# Designing a minibinder for 7-carboxy-7-deazaguanine synthase

The target is 7-carboxy-7-deazaguanine synthase from Bacillota.

Target sequence: MNFKVVEKFVSINGEGTLAGQLAVFIRFAGCNLNCSYCDTTWANEKDVCYELNTAEDIYNYIKSTGVRNVTLTGGEPLLQKGIIDLLKLLSKHKEIHVEIETNGSVLLDEFLAIENPHSFTMDYKLPSSNMESKMLLDNFKYLTKKDTVKFVSGSIEDLEKAKYIIDTYKLTERTNVYISPVFGQISLDSIVEFMKCNNMNGVNMQIQLHKIIWNPNKRGV

Starting binder: MLRRIQRRLNRIDNQLALLANEVKRRAKRSGGGSPRDRRLLKIIDRLQDIVEAMMREVQEAMR

Predicted starting complex, target first:
Amino acid sequence: MNFKVVEKFVSINGEGTLAGQLAVFIRFAGCNLNCSYCDTTWANEKDVCYELNTAEDIYNYIKSTGVRNVTLTGGEPLLQKGIIDLLKLLSKHKEIHVEIETNGSVLLDEFLAIENPHSFTMDYKLPSSNMESKMLLDNFKYLTKKDTVKFVSGSIEDLEKAKYIIDTYKLTERTNVYISPVFGQISLDSIVEFMKCNNMNGVNMQIQLHKIIWNPNKRGV
Amino acid sequence: MLRRIQRRLNRIDNQLALLANEVKRRAKRSGGGSPRDRRLLKIIDRLQDIVEAMMREVQEAMR
């Protein structure tokens, strides 16, 4: 039960329902997608430096920080062998809240049996990512009000597709729905205007706080 | 050096994880897992355990 951990650190959640709160970040190595605008491509490089951590190592680190929000991210956390064992260990500690950032291409069904609720923040990869065909639409039925679907949009075409998916699967009735810009590729006011013109009630527009606070390429934030 | 071995083990482990995910997706499409799909997943799981043991040996040697 060893996990390839690229980095562990305390920072601010940059997005999602807990944006602006302190969180302990555990970044795993390895992803199954090759998105055209991935923020963490360095963590998925074949030559990335990592350290093997047991589930207990990860928990002891979290405990040492005194921070209650835990964000499992990466790469793709749900690809890690033994991730269920880590989630079960963390679920025993009611004082912490675990958020799992996942790219939407891994089946969620085997993670639902864990008693203590963790929350998923699941990407829907839009056309400009070149990874839309990898999205598992069946995952939407596993999401609830504690969870989030995030659409990172780089173009009007992306926004049109996001609207289509949101409407078709009635996502705003099921979970929290966010639209965010691909940094540097679409203007924030264009997103707002699109939302206004399309009456996108129940959808949240969100900027990524860490890209405002720090250099967009800075690691460990 | 040990860093080269560590990098090669990382590549192997990543490929095994991707293969496992692909088999799981295939099983989902075909109705929840044929006996063949389950056998493949068991074999992949054993390979992942072996690679993990190798990665642990390398990490200990690098300390």

All structures and effects on binding are computed estimates, with no experimental test behind them.

## Around the target's Asp138 and Lys81

Problem: What does changing Lys28 to His, in the binder's first helix, do?

Solution: It is predicted to strengthen binding. Lysine formed a salt bridge with the target's Asp109 and hydrogen-bonded to Tyr142, but sat near the positive Lys141. Histidine keeps lysine's packing against Leu107 and hydrogen-bonds to Asp138 instead. Being mostly neutral, it may relieve the repulsion. This design becomes the template, the best so far, on which further trials build.

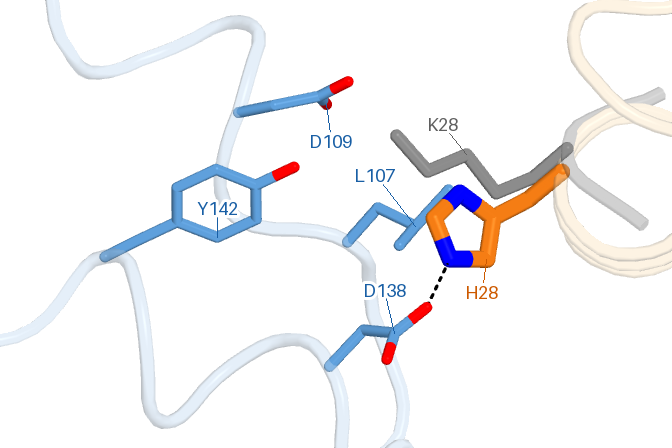
Lys28 (gray) to His (orange), with target residues Leu107, Asp109, Asp138 and Tyr142 in blue. Here and below, any dashes link polar atoms that lie close in one sampled model; some don't hold up in repeat predictions, and the text doesn't count them.

Problem: How does Gln48 to Met fare in the binder's second helix?

Solution: The change is predicted to be tolerated, without benefit. Both side chains rest against the target's Lys81, so the amide seems dispensable. The template keeps glutamine.

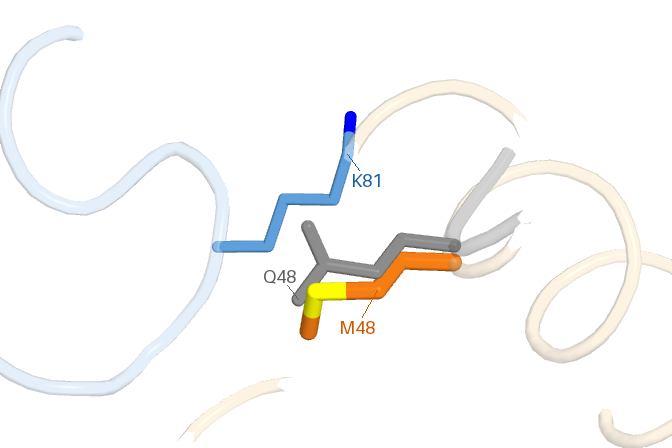
Gln48 to Met beside the target's Lys81.

## Along the target's Lys4, Leu79 and Asn2

Problem: What follows from Asn14 to Asp in the first helix?

Solution: Predicted binding hardly moves, and the template stands. A hydrogen bond to the target's Lys4 becomes a salt bridge, while the binder's Arg7 loses its bridge to Asp47. Gain and loss may cancel.

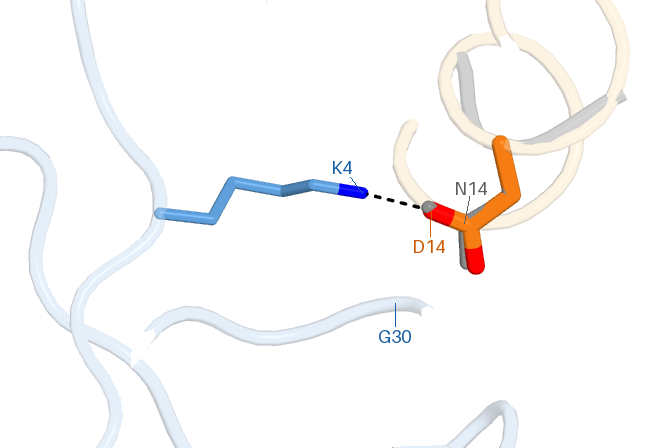
Asn14 to Asp near the target's Lys4 and Gly30.

Problem: Further along that helix, what about Asn21 to Thr?

Solution: This is predicted to weaken binding and is dropped. Asparagine nestled against the target's Leu79, whereas threonine only grazes Leu79 and Asn32. Branching close to the backbone, it probably lacks the reach to fill this spot.

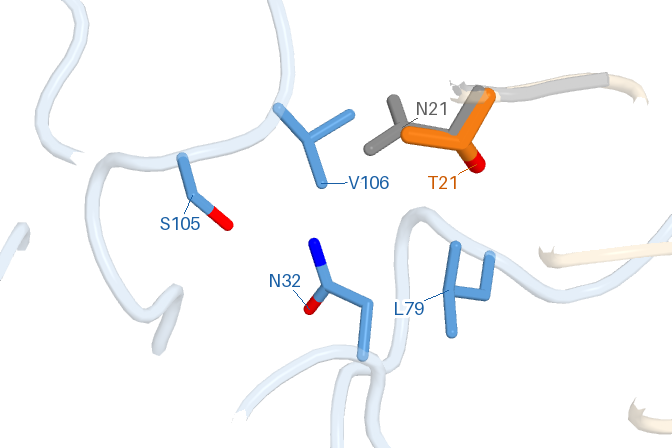
Asn21 to Thr among the target's Asn32, Leu79, Ser105 and Val106.

Problem: How does the second helix respond to Arg56 to Tyr?

Solution: The change is predicted to be neutral, so arginine stays. Arginine lay against the target's Asn2, while the ring just brushes Asn2 and Leu52. That packing apparently contributes little.

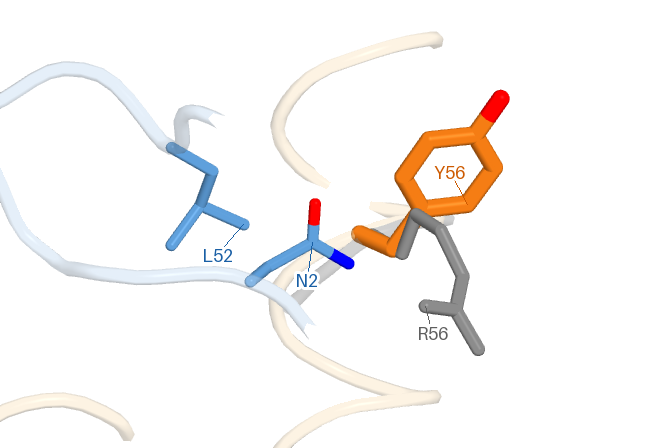
Arg56 to Tyr near the target's Asn2 and Leu52.

## Around the target's Tyr50, Lys81 and Asn32

Problem: What comes of Asn10 to Gly in the first helix?

Solution: It is predicted to be advantageous and enters the template. Asparagine hydrogen-bonded to the target's Lys4 and leaned on Tyr50, whereas glycine bonds to Tyr50 through its backbone. The binder's Asn14 also loses its bond to Lys4, and Arg7 swaps its Asp47 salt bridge for a backbone hydrogen bond. These contacts do not readily explain the gain, though asparagine's polar group may have fitted awkwardly.

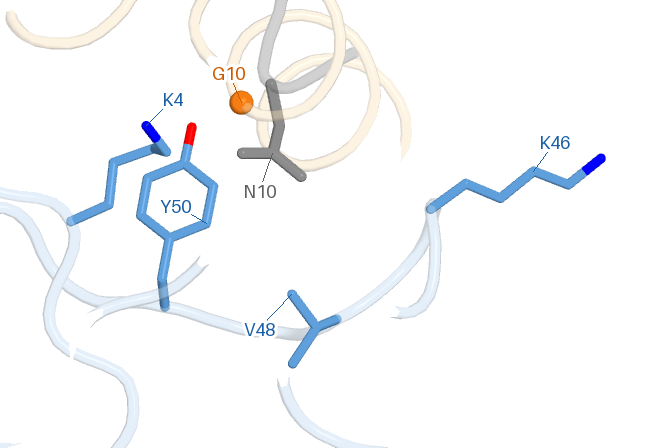
Asn10 to Gly near the target's Lys4, Lys46, Val48 and Tyr50.

Problem: What is the effect of Asp49 to Leu in the second helix?

Solution: No real shift in binding is predicted, and aspartate remains. Its salt bridge with the target's Lys81 gives way to packing, and the binder's Arg7 loses its hydrogen bond to Asp47. Lysine's charged tip and hydrocarbon stem may suit either partner.

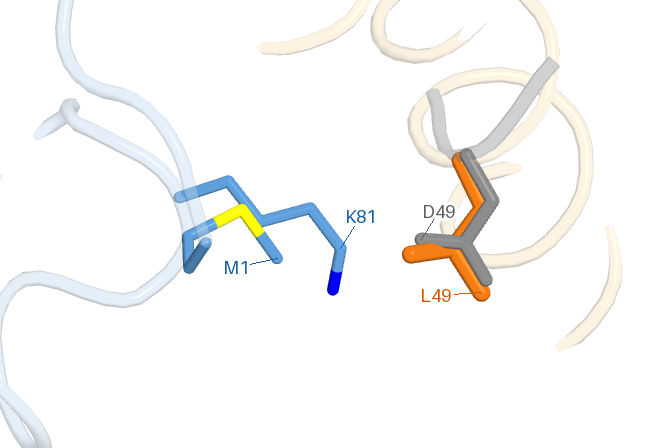
Asp49 to Leu with the target's Met1 and Lys81.

Problem: How does Leu18 to Ile play out in the first helix?

Solution: The swap is predicted to strengthen binding, giving a new template. Both isomers press against the target's Asn32, but the neighbors gain contacts. The binder's Ala17 now meets Leu79, while Asn14 and Asn21 hydrogen-bond to the target backbone at Cys31 and Ser105, respectively. Isoleucine's shape may let the helix settle more closely.

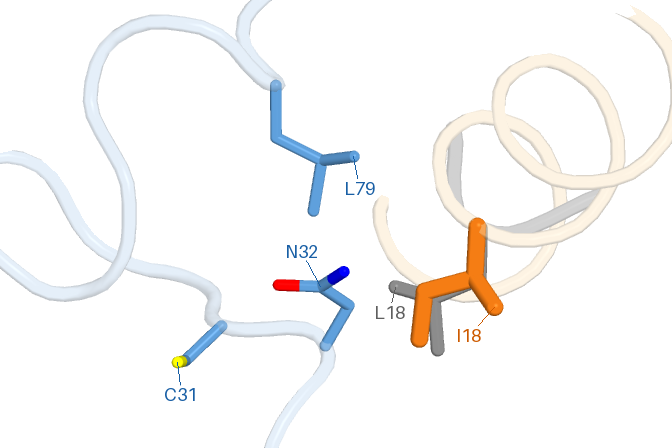
Leu18 to Ile among the target's Cys31, Asn32 and Leu79.

## The binder's second helix

Problem: What does Gln48 to Met do in this template?

Solution: It is again predicted to be tolerated, and is not kept. Methionine lies against the target's Lys81 as glutamine did. The binder's Arg3 picks up a contact with Cys49, to no evident benefit.

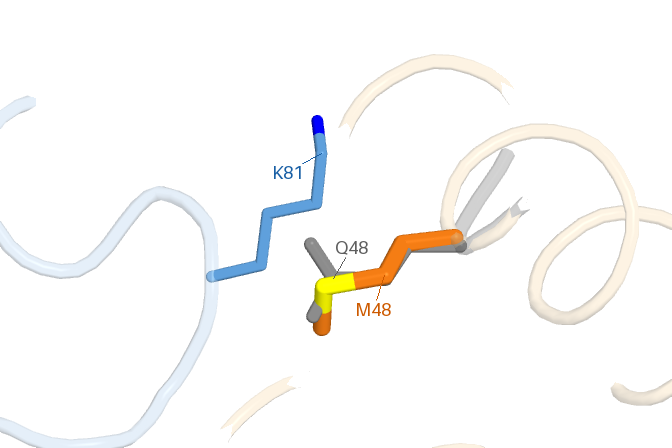
Gln48 to Met next to the target's Lys81.

Problem: What happens with Gln59 to Glu?

Solution: Predicted binding stays level, so the template is unchanged. Both residues touch the target's Leu52 and hydrogen-bond to its backbone. Either can offer an oxygen as acceptor, which may explain why charge matters little.

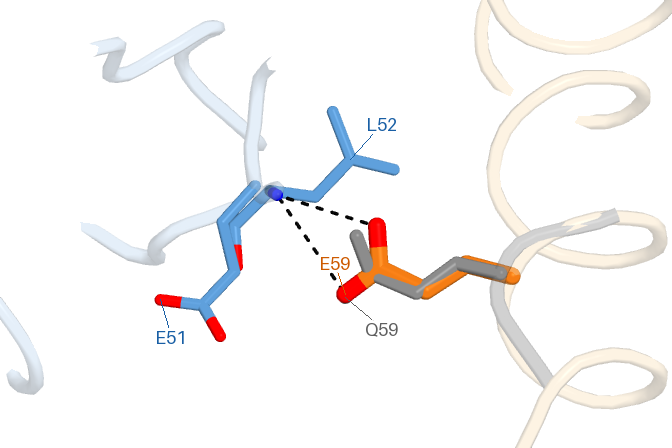
Gln59 to Glu by the target's Glu51 and Leu52.

Problem: And the charge reversal Arg56 to Glu?

Solution: This is predicted to be neutral and is set aside. Glutamate preserves the packing against the target's Asn2 and adds a hydrogen bond to it. With arginine, tyrosine and glutamate all comparable, the position seems undemanding.

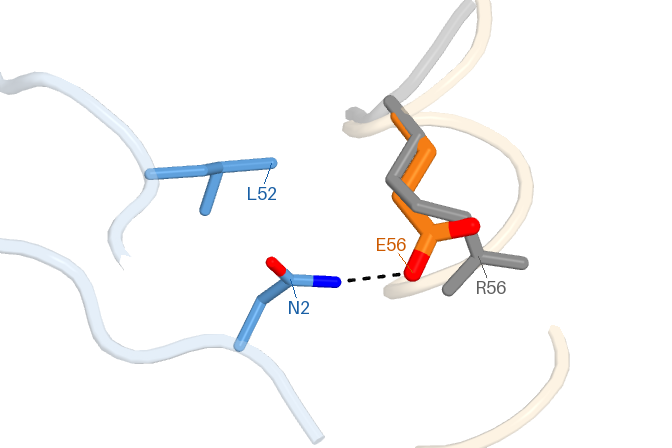
Arg56 to Glu near the target's Asn2 and Leu52.

## The binder's first helix

Problem: What results from Gly10 to Leu?

Solution: Leucine is predicted to be tolerated but no better, so glycine stays. The backbone hydrogen bond to the target's Tyr50 is replaced by packing against Lys4, Ala29 and Tyr50. Since a bulky residue fits, glycine's earlier advantage probably came from removing asparagine's polar group rather than from making room.

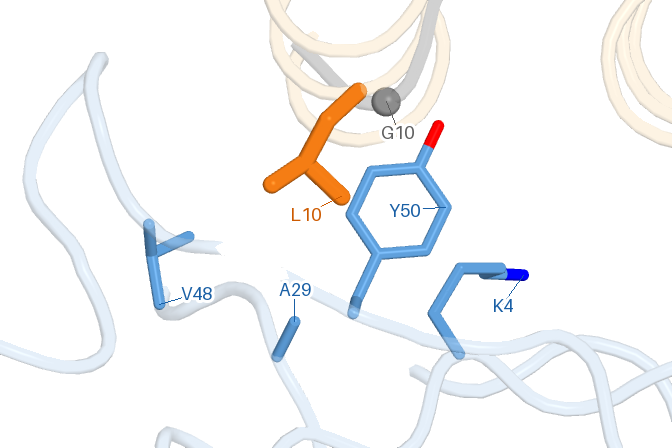
Gly10 to Leu amid the target's Lys4, Ala29, Val48 and Tyr50.

Problem: What does Ala17 to Val bring?

Solution: The change is predicted to be severely damaging and is discarded. Valine contacts the target's Leu79 as alanine did, but the binder's Asn21 loses its hydrogen bond to the Ser105 backbone. The extra methyl groups may wedge the helix away from a snug seat.

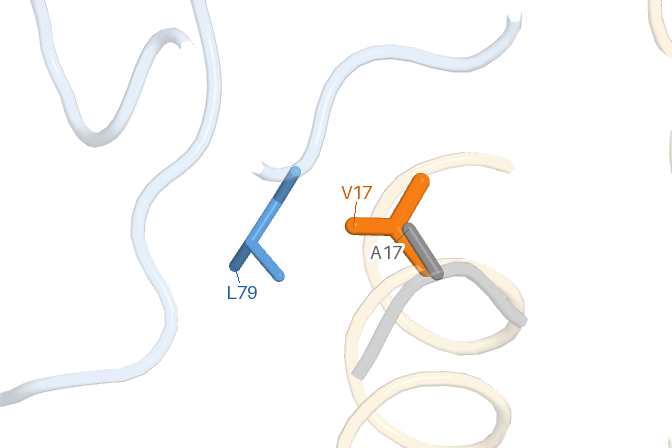
Ala17 to Val against the target's Leu79.

Problem: How does Arg4 to Phe compare?

Solution: It is predicted to leave binding much the same, and arginine is retained. Neither side chain makes lasting contact with the target, which probably explains the indifference.

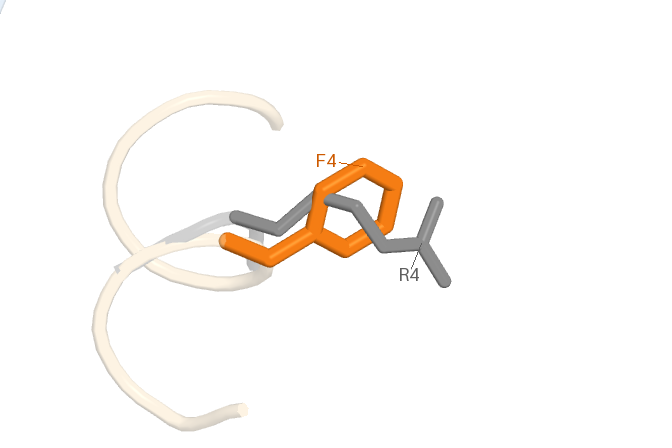
Arg4 to Phe, with no target residue near enough to show.

Problem: What is the consequence of Arg25 to Thr?

Solution: Threonine is predicted to be tolerated, without displacing the template. Arginine hydrogen-bonded to the target backbone at Ser105 and Lys134 and rested on Leu136. Threonine keeps only the Leu136 contact, suggesting that those bonds add little.

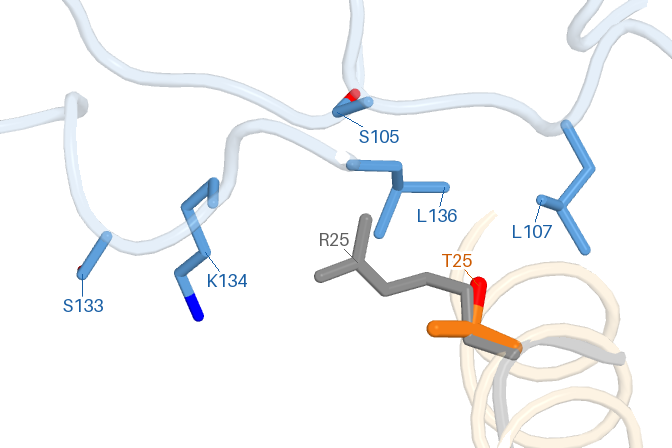
Arg25 to Thr with the target's Ser105, Leu107, Ser133, Lys134 and Leu136.

## What the target favors

The best design combines Lys28 to His, Asn10 to Gly and Leu18 to Ile. It is predicted to bind far better than the starting binder, with a confidently modeled interface.

Final binder: MLRRIQRRLGRIDNQLAILANEVKRRAHRSGGGSPRDRRLLKIIDRLQDIVEAMMREVQEAMR

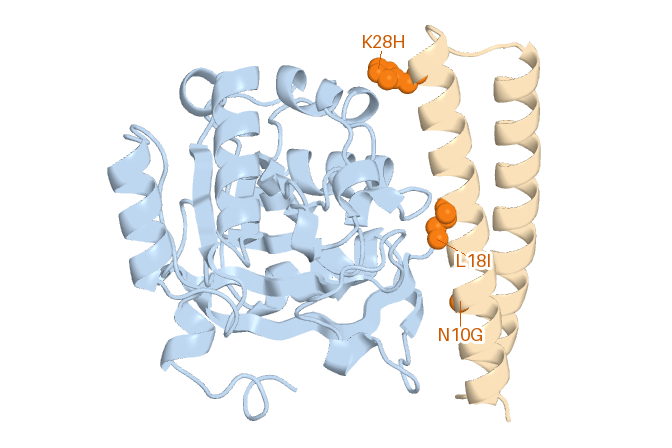
The final complex, with the target pale blue, the binder pale orange and the changed side chains as orange spheres.

The predictions favor a first helix seated closely on the target. On the binder, that means a small Ala17 against Leu79, a branched hydrophobic Ile18 against Asn32, and an Asn21 long enough to meet both Leu79 and the Ser105 backbone. They prefer the mostly neutral His28 to lysine beside Leu107 and Asp138, and glycine or leucine at position 10, facing Tyr50. The changes to avoid are valine at 17 above all, then threonine at 21.

The binder's Gln6 hydrogen-bonds to the target's Tyr50, Asp13 pairs with Lys4, Lys24 with Glu110 and Asp45 with Lys81, while Glu52 bonds to Asn2 and Met55 lies against Lys4, Tyr50 and Leu52. No trial probes these positions. Binder positions 4, 14, 25, 48, 49, 56 and 59 accept the changes tried, and an added salt bridge or hydrogen bond there does not by itself improve predicted binding.